Researcher: The target is an Activator of Hsp90 ATPase-like protein from Actinoplanes: MVGVELSEERRRGIGVALNEADWVGITVEPAGHRVTVAFDVLTSPAREARTELVLDGVGRVAASLRHGRWDDPAAPVQPFGLGELPGVVRGFGGCPIYGWEFIDPPERDWLEWRDRLSLDVAFRPAPGRHVLELFQEGDTEPPRHLDLRVWFDALRVTRGGAELPVQEFIDGGRRWWNALWAGDPRTGGTGIAPVR

The starting minibinder, our first baseline, is: SKELEETEEEFRELAKEYKAVFDELVDAVVAGDQSAASKQRKHDLHVELHELFKEARKLLEKIGKLQEEDRKAKKKGNH

Structure prediction before any mutation:
């Protein structure tokens, strides 16, 4: 099955749906060329079903784990291996993502970051058609920062292990944020409330 | 009540600010600039959005509480 095309409109919609999501996990399958990123999103309470972005055709994964301010060129870089990446993500305790970006066309090299990389692993000679960048800042003192880039060919969304059409994921995010802006009390406080 | 009205106005102003910052972020993402300066700007916008989001949710919680207080006061006044 061919994945859904990642038009600019779809990439923007996915970003809106991920906004303020808690980044809770990552699974890396190098031999299967797959990376799965797990979130607790505003539109699906964590206690019911977890939302995952499944990235297929993954040819490269790179990460930068730093201690200190994001923009501090002297912030120490913590090297780690690919097998440690799930533990690194869990170590942020499910804090919200502070940044997401789809980078099209993919940069071939991440030259500005080569001295800041904790890991850079190729799964295939061709890295991928798209790049998803996720950025997370920890609430520790001093703060920790994780910048992750995954090069991939196709994206799917799952919820509770079942495929969720990407457009349905996008539409749910739009409805939640529209409810917030309309002052819907179900979107208040620190809880996640479903909005139809 | 005066406090409810003031809090609702505060929320509306915050919502306008959030939308403006979010539109700025979307413009930066669509521009596709991958320089370090652009990444810094996008990071700063995301941090600002997160802080505004937290405040907006606190205001909505306060609005809900004040609405309940107004309902109780209306009941007393109608007895």
């Amino acid at each position: 099955m061919v994945g859904v095309e990642l038009s600019e409109e779809r990439r923007r919609g996915i970003g809106v749906a991920l906004n303020e999501a808690d980044w809770v996990g990552i699974t890396v399958e190098p031999a299967g060329h797959r990376v799965t990123v797990a979130f607790d999103v505003l539109t699906s309470p964590a206690r019911e079903a977890r939302t995952e972005l499944v990235l297929d055709g993954v040819g490269r994964v790179a990460a930068s784990l730093r201690h200190g301010r994001w923009d501090d060129p002297a912030a120490p870089v913590q090297p780690f291996g690919l097998g440690e990446l799930p533990g690194v993500v869990r170590g942020f305790g499910g804090c919200p993502i502070y940044g997401w970006e789809f980078i099209d066309p993919p940069e071939r090299d991440w030259l500005e970051w080569r001295d800041r990389l904790s890991l850079d692993v190729a799964f295939r000679p061709a890295p991928g058609r798209h790049v998803l960048e996720l950025f997370q800042e920890g609430d520790t003192e001093p703060p920790r920062h994780l910048d992750l880039r995954v090069w991939f060919d196709a994206l799917r969304v799952t919820r509770g292990g079942a495929e969720l059409p990407v457009q349905e994921f996008i539409d749910g995010g739009r409805r939640w944020w529209n409810a917030l802006w309309a002052g819907d009390p179900r979107t208040g406080g620190t809880g996640i409330a479903p909005v139809r | 009540s005066k406090e409810l009205e003031e809090t609702e106005e505060e929320f509306r102003e915050l919502a306008k600010e959030y939308k403006a910052v979010f539109d700025e972020l979307v413009d930066a993402v669509v521009a596709g600039d991958q320089s370090a300066a652009s990444k810094q700007r996008k990071h700063d916008l995301h941090v600002e959005l997160h802080e505004l989001f937290k405040e907006a949710r606190k205001l909505l919680e306060k609005i809900g509480k004040l609405q309940e207080e107004d309902r109780k006061a209306k009941k007393k006044g109608n007895h």

Where do they meet?

Modeller: The binder's two helices lie across a long site. At one end are target Trp176, Trp177, Leu180 and Trp181, beside a glycine-rich loop. Further along come target Glu20, a strand running from Tyr98 through Glu101, and Trp70. None of these binders has been made or assayed, so all structures and binding effects are predictions.

Researcher: What happens with Q40L, F53P and R57K together?

Modeller: All are in helix 2. Gln40 touches target Trp70 and Asp71; Phe53 sits among target Glu20, Leu42, Trp176, Trp177 and Leu180; and Arg57 hydrogen-bonds to the glycine-rich loop's backbone. The mutant underperforms severely in silico, and the baseline stays. No reliable pose emerges. Proline removes an aromatic ring and probably disrupts the helix, though no change is isolated.

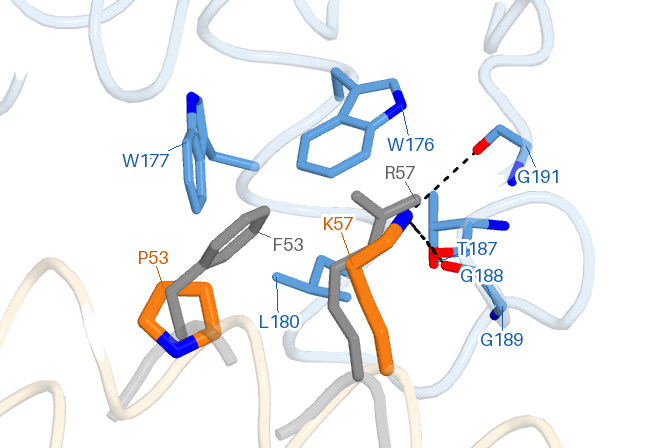
R57K and F53P, with old side chains gray, new ones orange, and target residues including Trp176, Trp177 and Gly189 blue. These views use one predicted model apiece and draw its polar contacts as dashes; the discussion ignores those that don't recur across predictions.

Researcher: And A15Y, V26I and H46R?

Modeller: In helix 1, Ala15 has no stable contact and Val26 grazes target Arg12. In helix 2, His46 lies along the target strand, hydrogen-bonding to the Tyr98 backbone. The predicted effect is positive, and all three enter the baseline. Tyr15 meets target Trp181, Ile26 rests against Arg12, and Arg46 bonds to the backbones of target Tyr98 and Trp100. Fuller packing and extra hydrogen bonding may both help, but the credit cannot be divided.

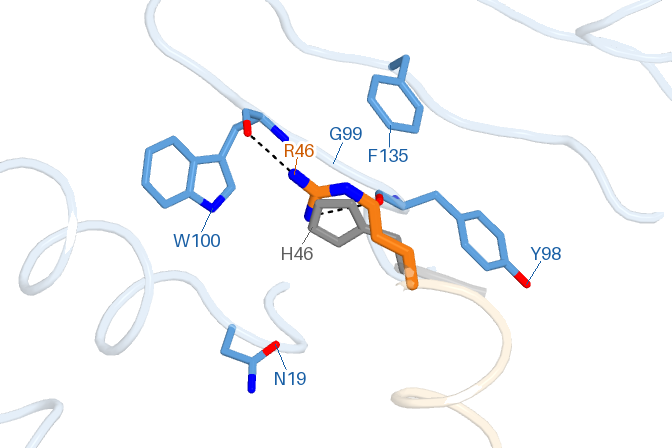
H46R with target Asn19, Tyr98, Gly99, Trp100 and Phe135.

Researcher: What does F11Y do?

Modeller: Phe11, in helix 1, now leans on target Leu180 and Trp181. The predicted effect is neutral, so phenylalanine stays. Tyrosine keeps both contacts and adds a hydrogen bond to the Leu180 backbone, which perhaps only repays the cost of taking its hydroxyl out of water.

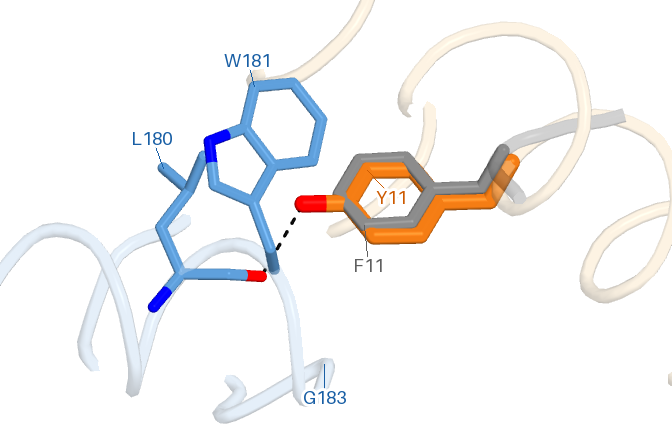
F11Y with target Leu180, Trp181 and Gly183.

Researcher: How about H50G?

Modeller: His50, in helix 2, hydrogen-bonds to target Glu20 and touches Pro96. This mutant underperforms in silico and is dropped. Glycine hardly reaches Glu20. Losing the hydrogen bond and packing is the likely cost, and glycine may also loosen the helix.

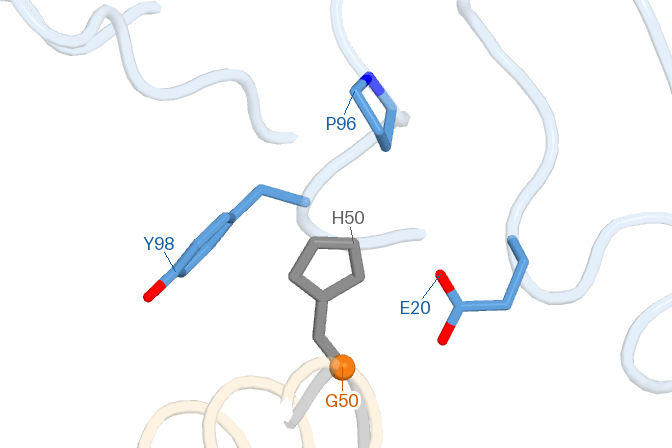
H50G with target Glu20, Pro96 and Tyr98.

Researcher: And V30K?

Modeller: Val30, in helix 1, nestles against target Glu8, Arg11 and Arg12. The predicted effect is strongly negative, so valine remains. The binder adopts a different pose, with Lys30 forming a salt bridge to target Asp139. A positive charge beside two arginines plausibly makes the original placement unfavorable.

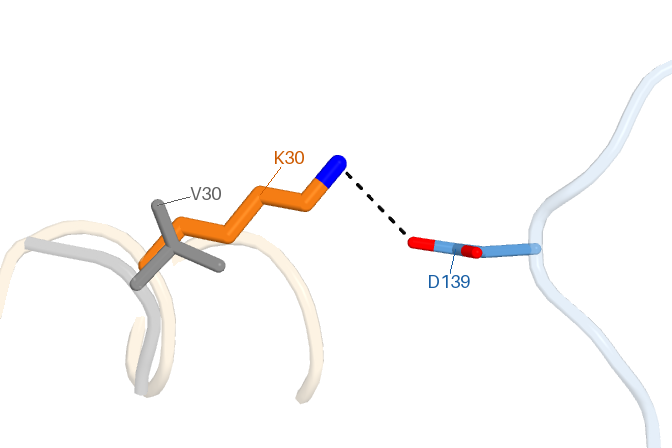
V30K with target Asp139, the old binder overlaid on the new pose.

Researcher: What about combining Y15I, F22Q and R57L?

Modeller: Tyr15 touches target Trp181, Phe22 in helix 1 covers target Val16 and Asn19, and Arg57 only skims the glycine-rich loop in this baseline. In silico, the combination underperforms and is set aside. Ile15 still reaches Trp181, but Gln22 and Leu57 make only glancing contacts. Lost aromatic packing at binder position 22 could contribute, though the changes are not separated.

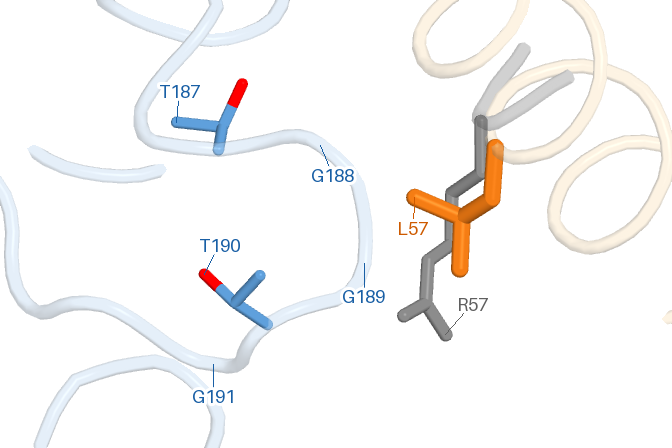
R57L with the target loop from Thr187 to Gly191.

Researcher: How does A56R fare?

Modeller: Ala56, in helix 2, sits against target Trp181. The predicted effect is negative, and alanine is retained. Arg56 forms a salt bridge with target Glu20, but the pose shifts and binder His43 loses its hydrogen bond to target Glu137. The long side chain seems to fit only by disturbing other contacts.

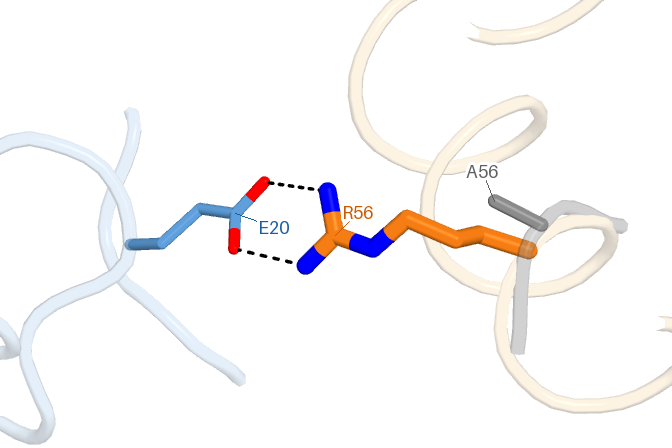
A56R with target Glu20, the old binder overlaid on the new pose.

Researcher: And L49F?

Modeller: Leu49, in helix 2, just brushes target Glu20. The mutant outperforms the baseline in silico and replaces it. Phe49 lies against target Glu20 and Trp177, while binder Tyr18 gives up its contacts with target Asn19 and Trp177. The ring probably fills space that leucine leaves open beside the tryptophan.

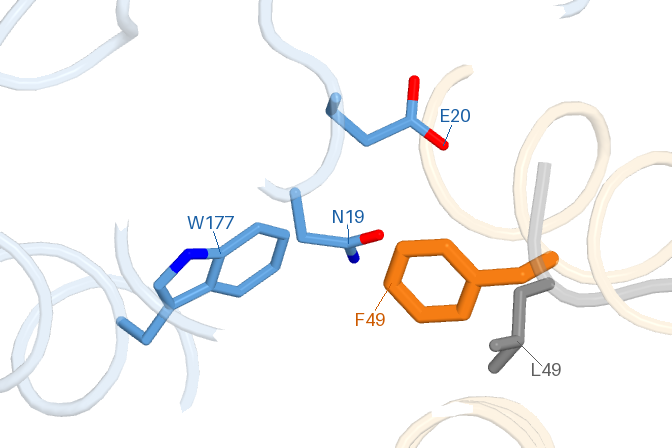
L49F with target Asn19, Glu20 and Trp177.

Researcher: What comes of I26W, R46D and R57T?

Modeller: Ile26 now touches target Val16, Arg46 bonds to the strand's backbone, and Arg57 bonds to the backbones of target Thr187, Gly189 and Gly191. Together they have a large negative predicted effect, and none is kept. Trp26 meets target Arg12 and Trp100, Asp46 touches the strand without those hydrogen bonds, and Thr57 scarcely reaches the loop. Losing both arginines' backbone bonds is a plausible cause, although tryptophan's bulk may also matter.

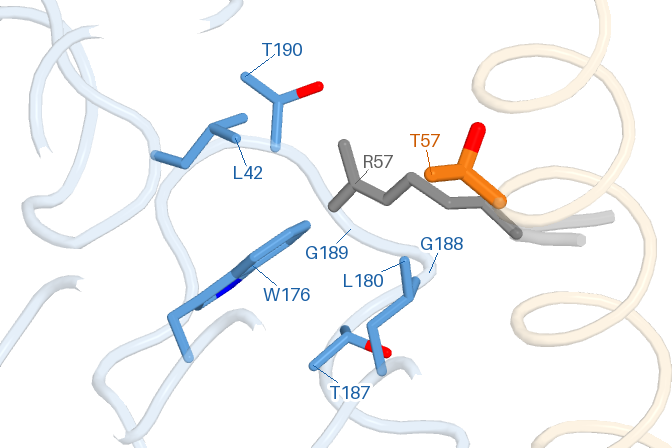
R57T with target residues including Trp176, Leu180, Thr187 and Gly188.

Researcher: What about L25D?

Modeller: Leu25, in helix 1, has only a faint contact with target Asn19. The mutant underperforms by a wide margin in silico, so leucine stays. Asp25 grazes target Trp100, and binder Phe22 loses target Val16. The residue's own contacts explain little; perhaps leucine supports packing within the binder that a charge upsets.

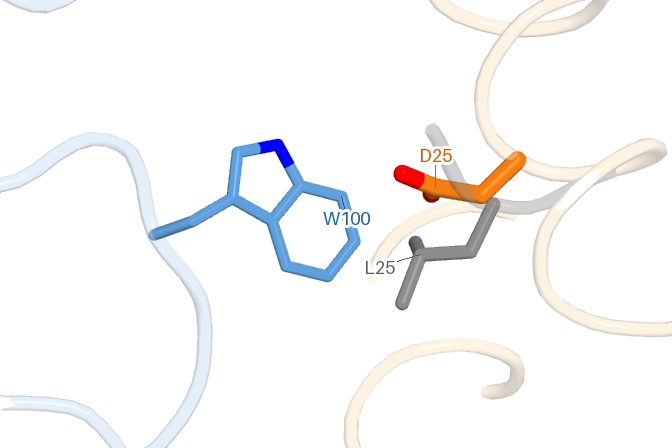
L25D with target Trp100, the old binder overlaid on the new pose.

Researcher: And L60Q?

Modeller: Leu60, in helix 2, fits against target Leu180, Gly183, Thr187 and Gly188. Here the predicted effect is sharply negative, leaving the baseline unchanged. Gln60 hydrogen-bonds to target Thr187 and the Asp184 backbone, but binder Arg57 loses bonds to target Gly189 and Gly191. The new polar contacts apparently cannot make up for leucine's nonpolar packing and the disturbance to its neighbor.

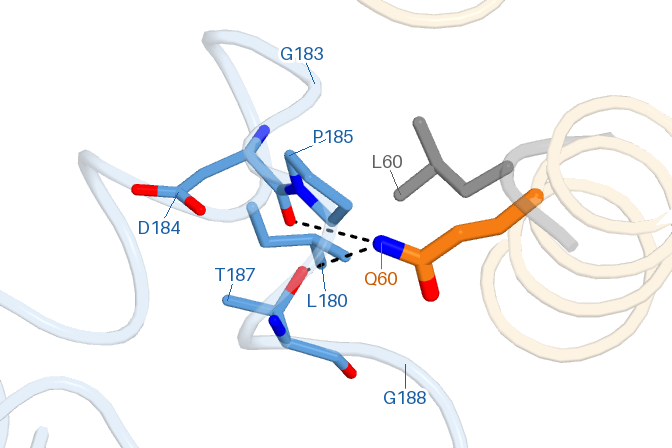
L60Q with target residues including Leu180, Asp184 and Thr187.

Researcher: What does Y18A do?

Modeller: Tyr18, in helix 1, now rests on target Leu180 and Trp181. The mutant outperforms in silico and becomes the baseline. Ala18 keeps only the Trp181 contact, so added contacts do not explain the gain. With binder Phe49 nearby, a smaller residue may relieve crowding.

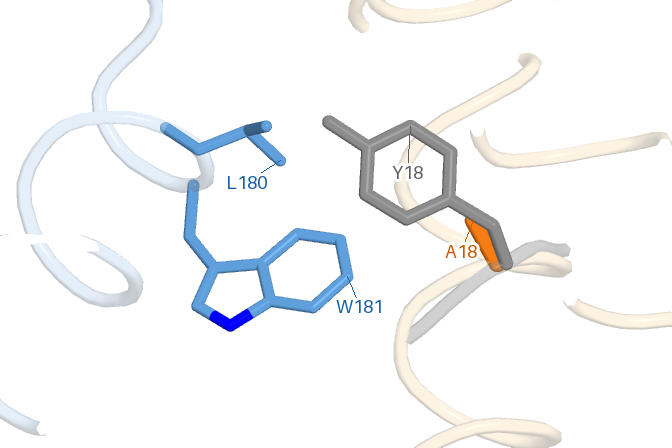
Y18A with target Leu180 and Trp181.

Researcher: How about N78K?

Modeller: Asn78, in the binder's tail, has no lasting contact with the target. The prediction is essentially unchanged, and asparagine stays. Lysine finds no steady partner either, presumably because it lies away from the interface.

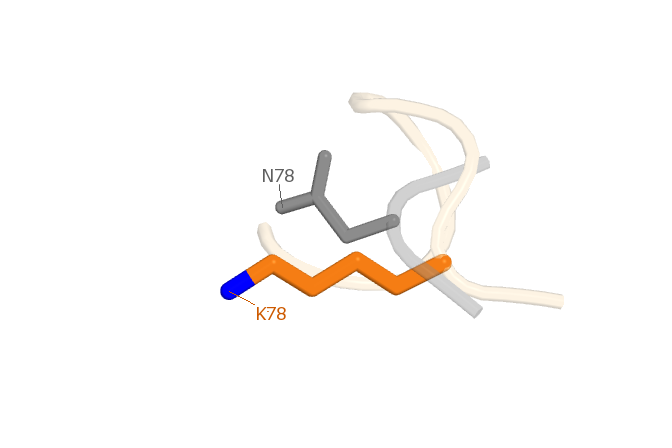
N78K, with no target residue near enough to draw.

Researcher: And V29M?

Modeller: Val29, in helix 1, touches target Trp100 and Glu101. The mutant performs about level with the baseline in silico and is not adopted. Met29 keeps Trp100 but loses Glu101, which gains packing from binder Lys42. These differences may cancel out.

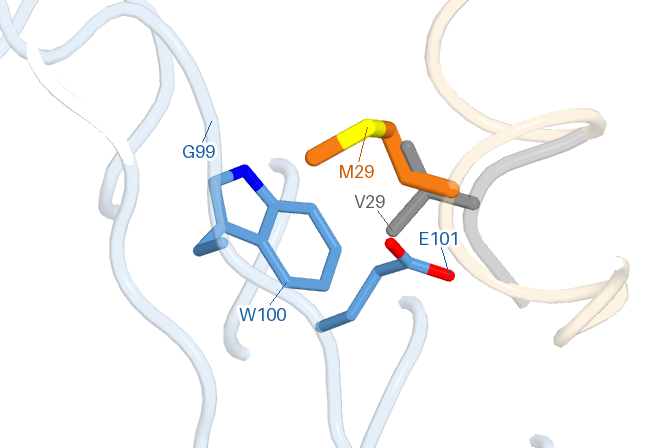
V29M with target Gly99, Trp100 and Glu101.

Researcher: What happens with A18K, K39N and F49W?

Modeller: Ala18 touches target Trp181. Lys39, in helix 2, forms a salt bridge with target Glu112 but also lies near the like-charged Arg149. Phe49 contacts target Glu20, Trp177 and Trp181. The predicted effect is heavily negative, and the baseline stands. The pose is too uncertain to read contacts from. Crowding near the tryptophans or loss of the salt bridge could be responsible, but no single change can be blamed.

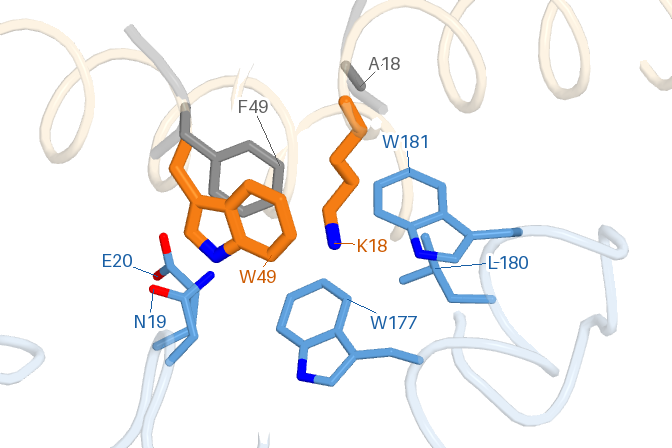
F49W and A18K overlaid on the earlier pose, with target residues including Glu20, Trp177 and Trp181.

Researcher: Which design comes out best overall?

Modeller: The one carrying A15Y, Y18A, V26I, H46R and L49F. It far outperforms the start in silico, with a confidently predicted interface. Its sequence is: SKELEETEEEFRELYKEAKAVFDELIDAVVAGDQSAASKQRKHDLRVEFHELFKEARKLLEKIGKLQEEDRKAKKKGNH

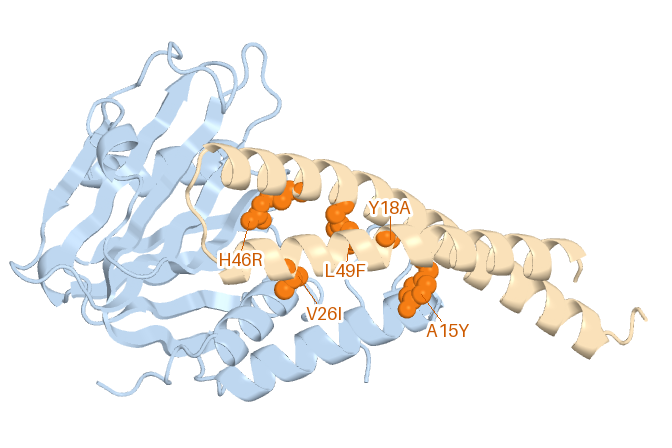
The final complex, with the target pale blue, the binder pale orange and side chains that differ from the start as orange spheres.

Researcher: So what does this target want from a binder?

Modeller: The predictions favor nonpolar cover for the target's Trp176, Trp177, Leu180 and Trp181 patch: aromatic rings at binder positions 15, 22, 49 and 53, leucine at 60, and small residues at 18 and 56. Of the changes kept, only L49F and Y18A are supported individually.

They also favor hydrogen-bond donors along helix 2, with Arg46 reaching the target strand's backbone, His50 reaching target Glu20, and Arg57 reaching the glycine-rich loop, though the arginines are only varied alongside other changes. Near target Arg12, the preferred design has branched nonpolar side chains at binder positions 26 and 30.

The predictions argue against aspartate at binder position 25, lysine at 30, glycine at 50, arginine at 56, glutamine at 60 and probably proline within helix 2. A new salt bridge or hydrogen bond is no assurance of better predicted binding, especially when it displaces contacts the binder already makes.